A binder for the S-protein homolog of Ricinus communis has to cover a chemically mixed site, where strands bearing aromatic and aliphatic side chains are bordered by loops carrying both acids and bases. The problem is to bury the nonpolar surface without leaving nearby polar groups unsatisfied.

Target sequence: MFTNINIACLLTLAPLFASMLSSASDQNRSPTINQGMIGPVFSFTRTENISNSSLPVHHPSKLKNQSTTAKGQVTFGVHIINGLRTRVLLSHCKSEDDDDDLGINKISIGNEFSWEFTVSGATVYWCYLAPDSNSHVNIRVFWNNRHFYQNCDKYDCSWIAKDNGVFFRNDRQDIEEFVAAWKPGRLNKGY

Starting minibinder, 64 residues in three helices: MSENEGGEPSEEFKERYAERHLEVLRELRRKRERGEELSDNERLAEEILSEDPIEEYLRRRRGR

Structure prediction before any mutation:
Amino acid sequence: MFTNINIACLLTLAPLFASMLSSASDQNRSPTINQGMIGPVFSFTRTENISNSSLPVHHPSKLKNQSTTAKGQVTFGVHIINGLRTRVLLSHCKSEDDDDDLGINKISIGNEFSWEFTVSGATVYWCYLAPDSNSHVNIRVFWNNRHFYQNCDKYDCSWIAKDNGVFFRNDRQDIEEFVAAWKPGRLNKGY
Amino acid sequence: MSENEGGEPSEEFKERYAERHLEVLRELRRKRERGEELSDNERLAEEILSEDPIEEYLRRRRGR
């Protein structure tokens, strides 16, 4: 009588995923200070093993003076979450202005790659994401626009890779918004 | 995500991704040629990046 009732129950399903995301963002916001600072692309030296040791050493605000040194500067975090069912995710995130290249990272299932940055008027980040050797997207994951970031979880903006594409966590509406489908294996779909 | 303010990256920006990926791929291949073992992350990157015709894209982008 109501397969629809099952749907309504499933609408509360975020239990595992959404609450994990909330928990994760709540406890993981911290591993930011030095982790994103992977210099050259050849140093895949960070974070593939993130799941085990989990480094909840996040005292971003403990250093107090970091985000407040210039008073009025805002620090945001972006989280790239691997929500694929069976695949690892390759990510390559960088700022549009070339100042911040975060390198190529392998993200294990259920884990994330994240970084923090101080926002200026020109701040934009893009990520190349690939769930296998035949699929990819290249999407913007942060830009300094209130209509965008008002939907983040305060100062944490989360993007979730799923088997059918990439989603943005709209915290204000408590939904995951579909952003883009995976494109065939080329860097530029216009081949 | 109204209006796709996130849109597509510019062609110039895509070119910078492609250049970086080509650098990575070439270094991974040199690492293998020297007999060094690739990490799991490096193998994944090589596998994925090898399927992208990056050099052809860059030649086409730069005006043949």

All structures and binding outcomes here were predicted from modeled interfaces, not measured. Each mutant was made from, and compared with, the best design so far, called the reference.

## Glu51Arg

The binder's Glu51, in the loop after helix 2, rested against target Ser133. With arginine there, predicted binding was much stronger, and the mutant became the reference. Arg51 still touched Ser133, but the binder shifted, bringing its Lys14, Ala18 and His21 into contact with target Tyr191. Reversing the charge near target Asp132 may have favored this placement.

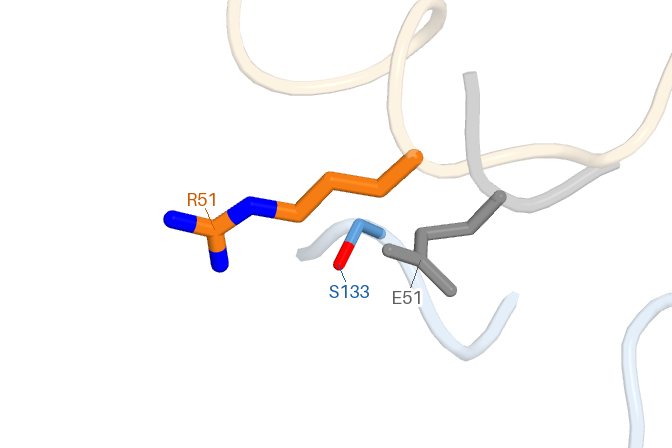
Glu51Arg beside target Ser133, with the old side chain gray, the new one orange and target residues blue. In every panel, a dashed line is a polar contact in that particular model; only those that persist from model to model count as bonds in the text.

## Glu8Phe

Phenylalanine replaced Glu8, a binder loop residue that formed a salt bridge with target Lys183. Predicted binding was far weaker, and the mutant could not be placed reliably. An uncharged ring cannot form that ion pair, which probably helped to hold the loop.

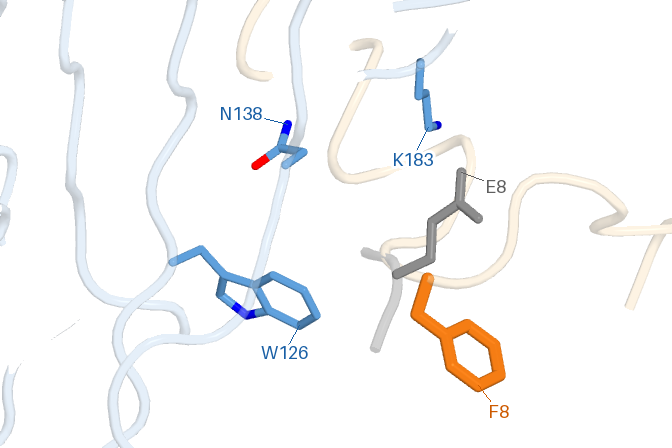
Glu8Phe overlaid on the earlier pose, with target Trp126, Asn138 and Lys183.

## Ile54Trp

In binder helix 3, Ile54 lay against target Tyr191. Changing it to tryptophan greatly weakened predicted binding. No dependable arrangement emerged, perhaps because the indole was too bulky for the space beside the tyrosine.

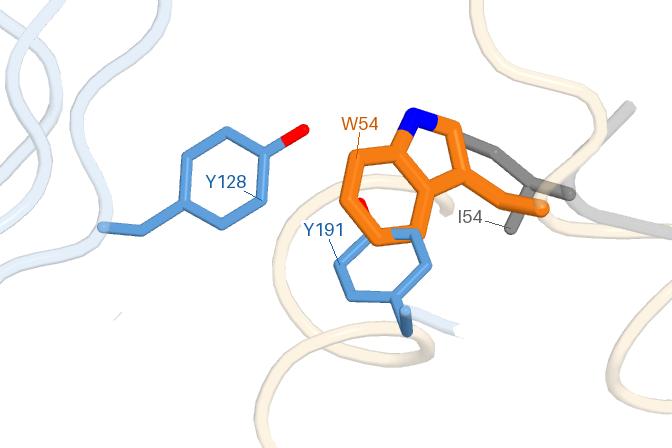
Ile54Trp superimposed on the earlier pose, with target Tyr128 and Tyr191.

## Asn4Leu + Arg16Tyr + Ala18Val

The binder's Asn4 had grazed target Trp143 and Val179, while in helix 1 Arg16 sat near the like charge of target Lys94 and Ala18 met Tyr191. Together, these replacements gave much weaker predicted binding.

Leu4 settled among target Trp143, Phe148, Phe168 and Val179, Tyr16 touched Lys94 and hydrogen-bonded to Asp101, and Val18 moved to Leu187 and Asn188. However, binder Lys14 and His21 lost their contacts with Tyr191. That displacement may have outweighed the new packing, although no single replacement could be blamed.

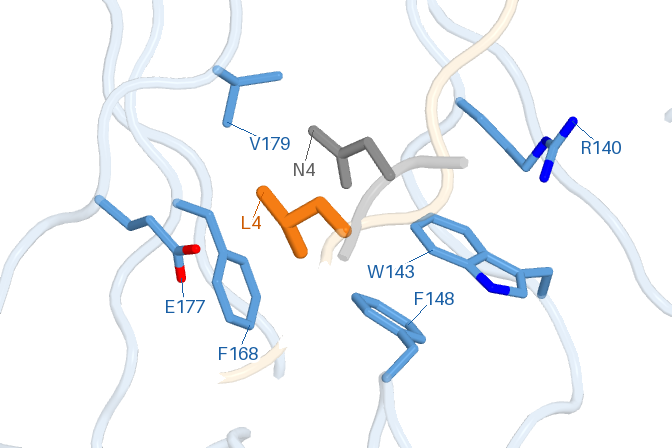
Asn4Leu with target Arg140, Trp143, Phe148, Phe168, Glu177 and Val179.

## Ile48Tyr

Ile48, in binder helix 2, covered target Leu90, Ala130, Asp132 and Ser133. Tyrosine strengthened predicted binding and was carried into the reference. It kept those neighbors, reached target Val88 and Pro131, and hydrogen-bonded to the Val88 backbone, while binder Arg51 left Ser133. A ring tipped with a hydroxyl seemed well suited to nonpolar surface edged by exposed backbone.

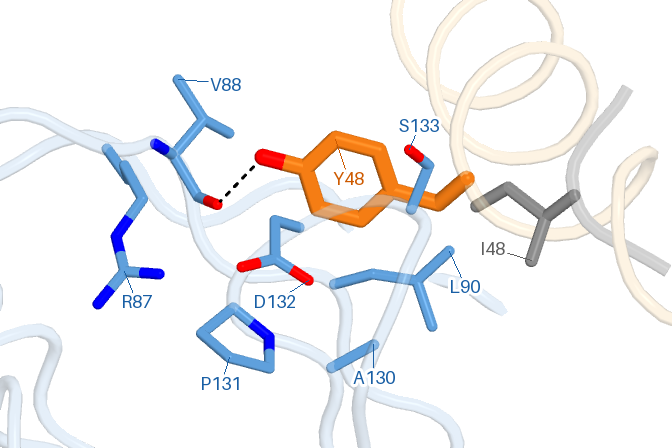
Ile48Tyr with target Arg87, Val88, Leu90 and Ala130 through Ser133.

## Lys14Arg

Lys14 of binder helix 1 leaned on target Tyr191, close to the positive Lys183. Predicted binding was essentially unchanged with arginine, so lysine stayed. Arg14 also lay against Tyr191, suggesting that either long, basic side chain could serve.

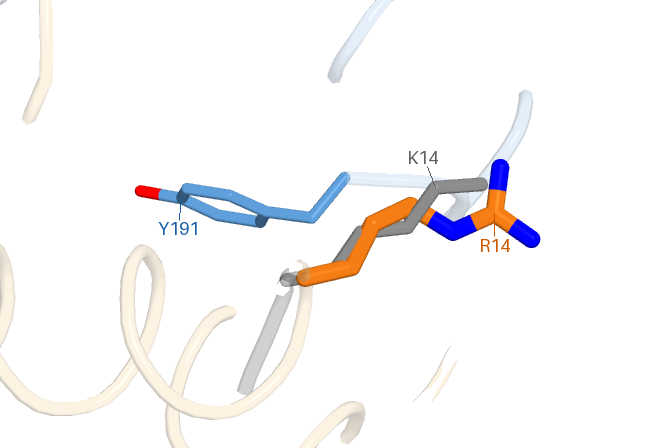
Lys14Arg beside target Tyr191.

## Glu27Leu + Lys31Asp + Arg51Gln

Neither Glu27 nor Lys31 in binder helix 1 had a steady target partner, whereas Arg51 by now touched and hydrogen-bonded to target Asn134. The combined mutant was predicted to bind far more weakly, and its position was uncertain. Losing the arginine was a plausible cause, but the other replacements could have disturbed the helix.

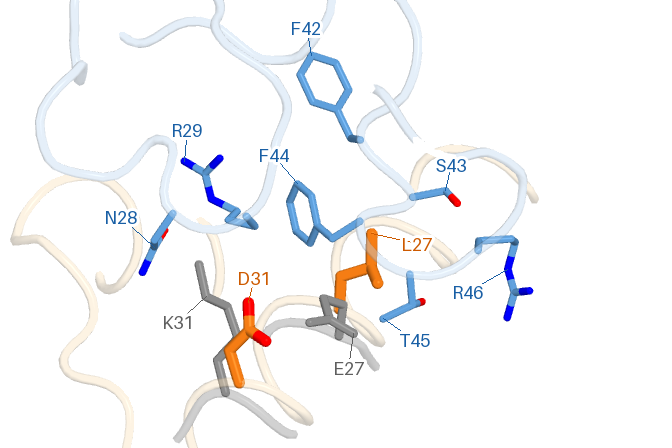
Glu27Leu and Lys31Asp overlaid on the earlier pose, with target Asn28, Arg29 and Phe42 through Arg46.

## Pro9Ala

Just before helix 1, the binder's Pro9 sat against target Trp126 and Asn138. Much weaker predicted binding followed its replacement by alanine. Ala9 reached only Trp126, and the shifted binder lost both the Leu49 contact with target Leu90 and the Arg51 hydrogen bond to target Asn134. Proline's ring probably supplied rigidity as well as contact surface.

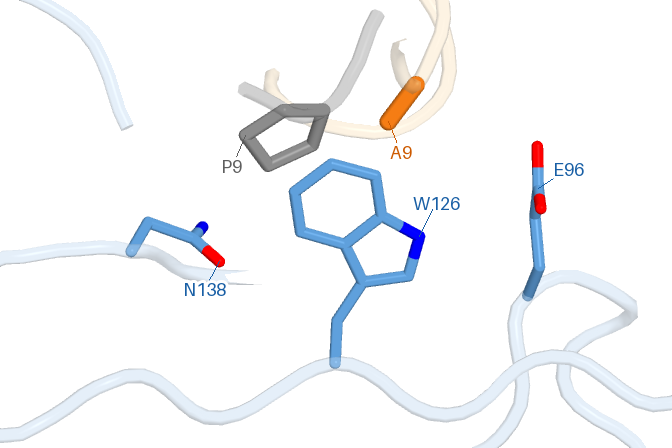
Pro9Ala with target Glu96, Trp126 and Asn138.

## Ala18Phe

The methyl group of binder Ala18 faced target Tyr191. Phenylalanine made predicted binding much weaker and left no trustworthy model of the complex. Helix 1 apparently approached too closely for a larger side chain, a reading consistent with the earlier mutant containing Val18.

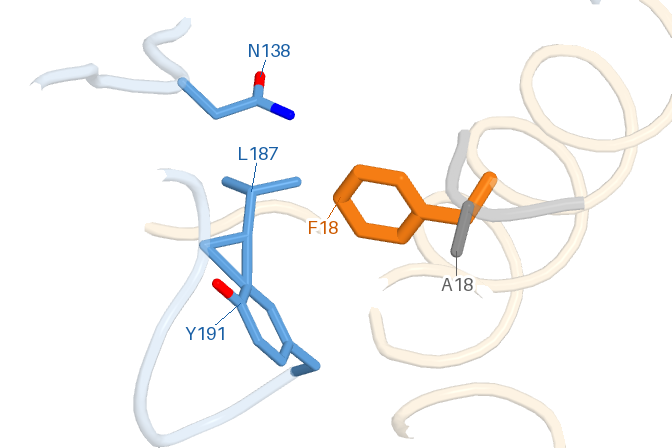
Ala18Phe with target Asn138, Leu187 and Tyr191.

## Glu8Gln

Glutamine replaced binder Glu8, the salt-bridge partner of target Lys183. Predicted binding weakened. Gln8 merely brushed target Trp126 and Asn138, although binder Arg51 regained target Ser133. Since glutamine keeps nearly the shape of glutamate, both mutants at this position pointed to the value of the negative charge.

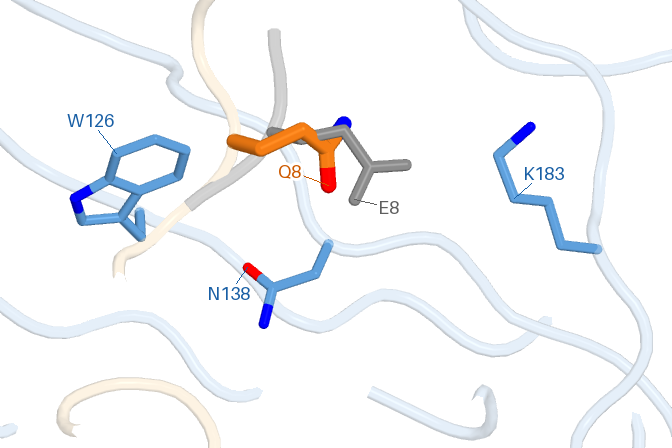
Glu8Gln with target Trp126, Asn138 and Lys183.

## Glu3Lys + Asn4Ile + Tyr57Phe

The binder's Glu3 touched target His147, Asn4 skimmed a largely aromatic patch around Phe148, and Tyr57 in helix 3 met Gly190 and Tyr191. These replacements left predicted binding about the same and were not kept.

Ile4 packed against target Phe148, Trp159, Phe168 and Glu177, forming a backbone hydrogen bond to the last. Lys3 only grazed Glu177, and Phe57 retained Tyr191 alone. Gains and losses may have canceled.

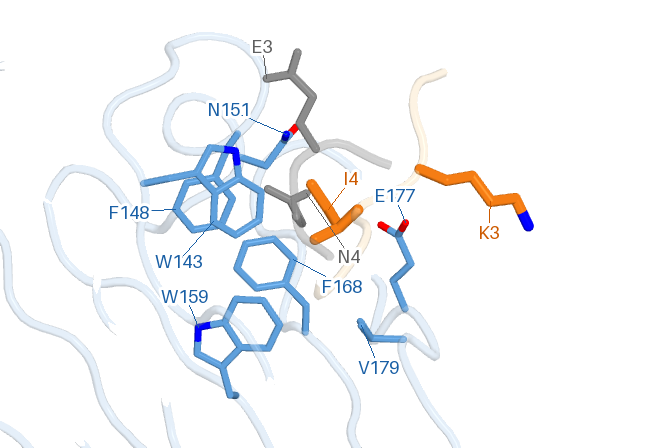
Asn4Ile and Glu3Lys with target Trp143, Phe148, Asn151, Trp159, Phe168, Glu177 and Val179.

## His21Tyr

From binder helix 1, His21 hydrogen-bonded to target His92 and Tyr191 and lay against Tyr128 and Tyr191. The tyrosine mutant had far weaker predicted binding and no well-defined placement. The compact imidazole can donate and accept hydrogen bonds through separate nitrogens, a geometry that the longer phenol probably could not reproduce.

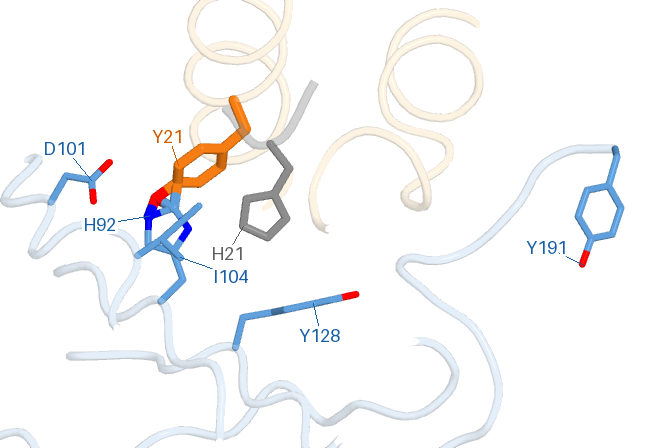
His21Tyr with target His92, Asp101, Ile104, Tyr128 and Tyr191.

## Phe13Thr

Phe13, also in binder helix 1, spread across target Lys94, Ser95, Glu96 and Trp126. Predicted binding fell sharply with threonine, and the complex could not be modeled with confidence. A short, branched side chain presumably left this surface uncovered, and it also favors a helix less.

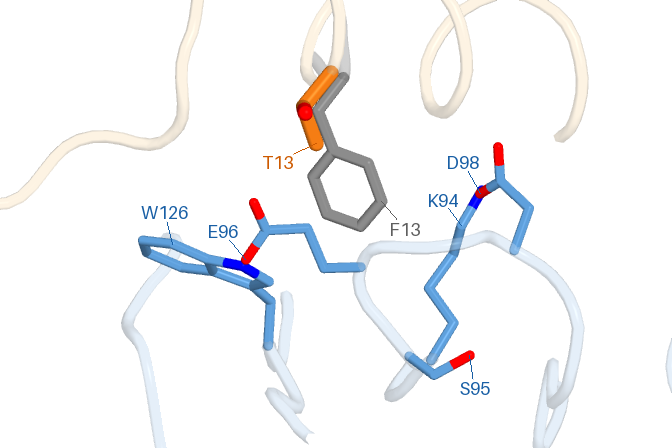
Phe13Thr laid onto the earlier pose, with target Lys94, Ser95, Glu96, Asp98 and Trp126.

## Glu12Arg + Gly63Ala + Arg64Gln

Glu12 in binder helix 1, like Gly63 and Arg64 at the C-terminus, made no lasting contact with the target. Predicted binding was stronger for this mutant, which became the reference. The new residues likewise found no steady partners, and binder Arg16 lost a hydrogen bond to the target's Glu96 backbone, so contacts did not explain the gain. Altered charge or helix stability may have contributed, but the replacements were not tested separately.

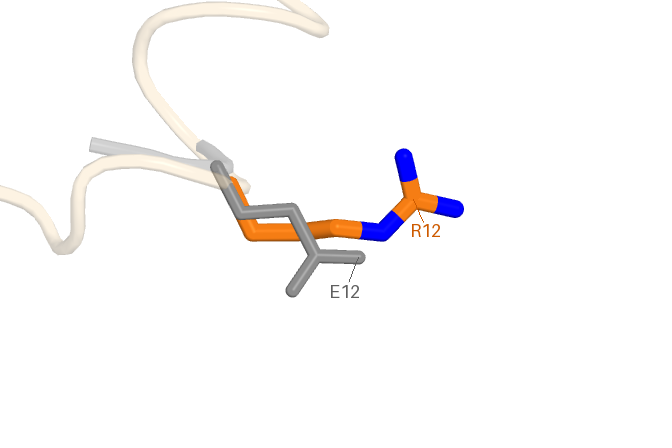
Glu12Arg, with no target residue near enough to be drawn.

## Leu44Val

Leu44 of binder helix 2 nestled among target Val88, Leu90 and Lys106. Shortening it to valine weakened predicted binding. Val44 no longer reached Leu90. Binder Ile54 gained contact with target Tyr191, but Ala45, Tyr48 and Leu49 lost their links to target Ile104, Ser133 and Arg186, respectively. Leucine's length thus appeared to help seat the helix.

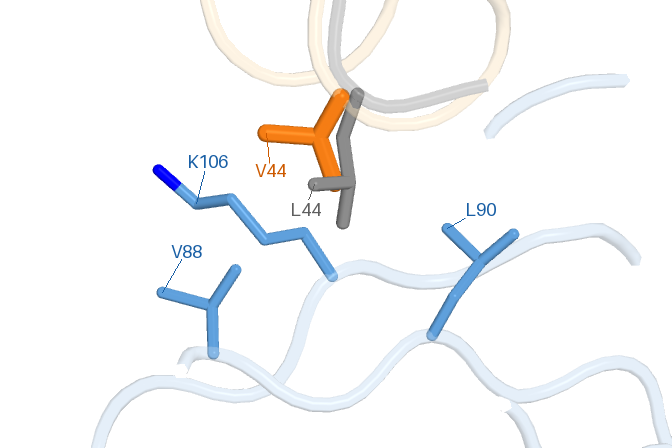
Leu44Val with target Val88, Leu90 and Lys106, the old binder overlaid on the new pose.

## Pro53Glu

In the loop before helix 3, binder Pro53 touched target Leu187. Glutamate made little difference to predicted binding, and proline was retained. Glu53 formed a salt bridge with target Arg186 and the binder's N-terminus gained some contacts, but binder Val24, Leu49 and Arg51 lost interactions with target Ile104, Arg186 and Asn134, respectively. The new ion pair may only have offset these losses.

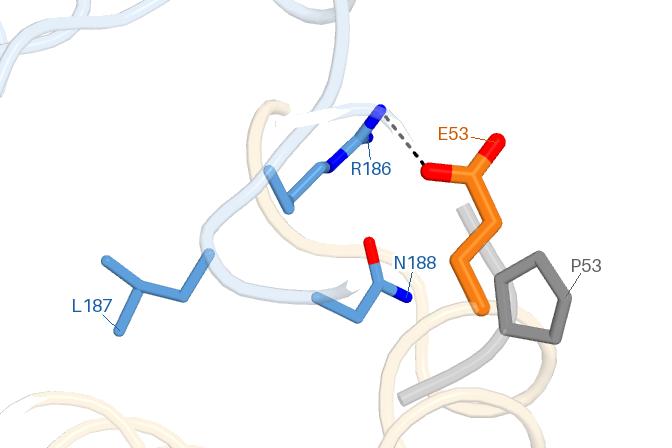
Pro53Glu with target Arg186, Leu187 and Asn188.

## The resulting interface

The best design carried Glu12Arg + Ile48Tyr + Glu51Arg + Gly63Ala + Arg64Gln. Its interface was modeled with confidence, and its predicted binding was much stronger than that of the starting design.

Final sequence: MSENEGGEPSERFKERYAERHLEVLRELRRKRERGEELSDNERLAEEYLSRDPIEEYLRRRRAQ

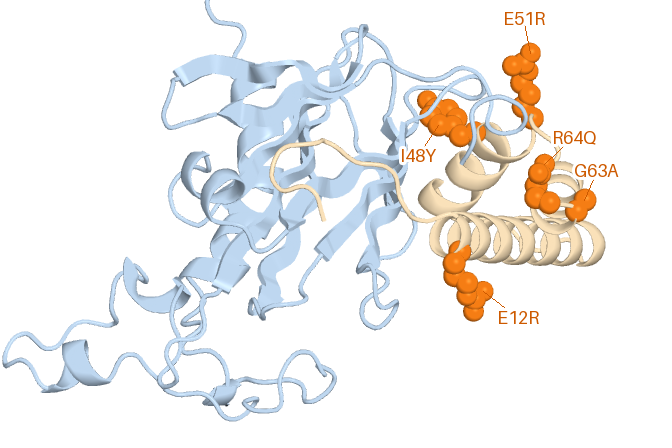
The final complex, with the target pale blue, the binder pale orange and side chains that differ from the start as orange spheres.

Along binder helix 1 and the preceding loop, the predictions favored an acid at position 8 for target Lys183, and proline at 9 and a broad ring at 13 against Trp126. Target Tyr191 was best met by a small residue at 18 and histidine at 21, with lysine or arginine at 14. Binder Tyr17, which hydrogen-bonded to the target's strand backbone, and Arg20, paired with target Asp101, were never varied.

Around helix 2, the models preferred leucine at 44 and tyrosine at 48 over target Val88 and Leu90, and arginine rather than glutamate at 51 near Ser133 and Asn134. They disfavored neutralizing position 8, shrinking 9, 13 or 44, and placing larger rings at 18, 21 or 54. Mutants that added hydrophobic packing at 4 or a salt bridge at 53 brought no net predicted gain, so a new contact was best judged alongside those it displaced.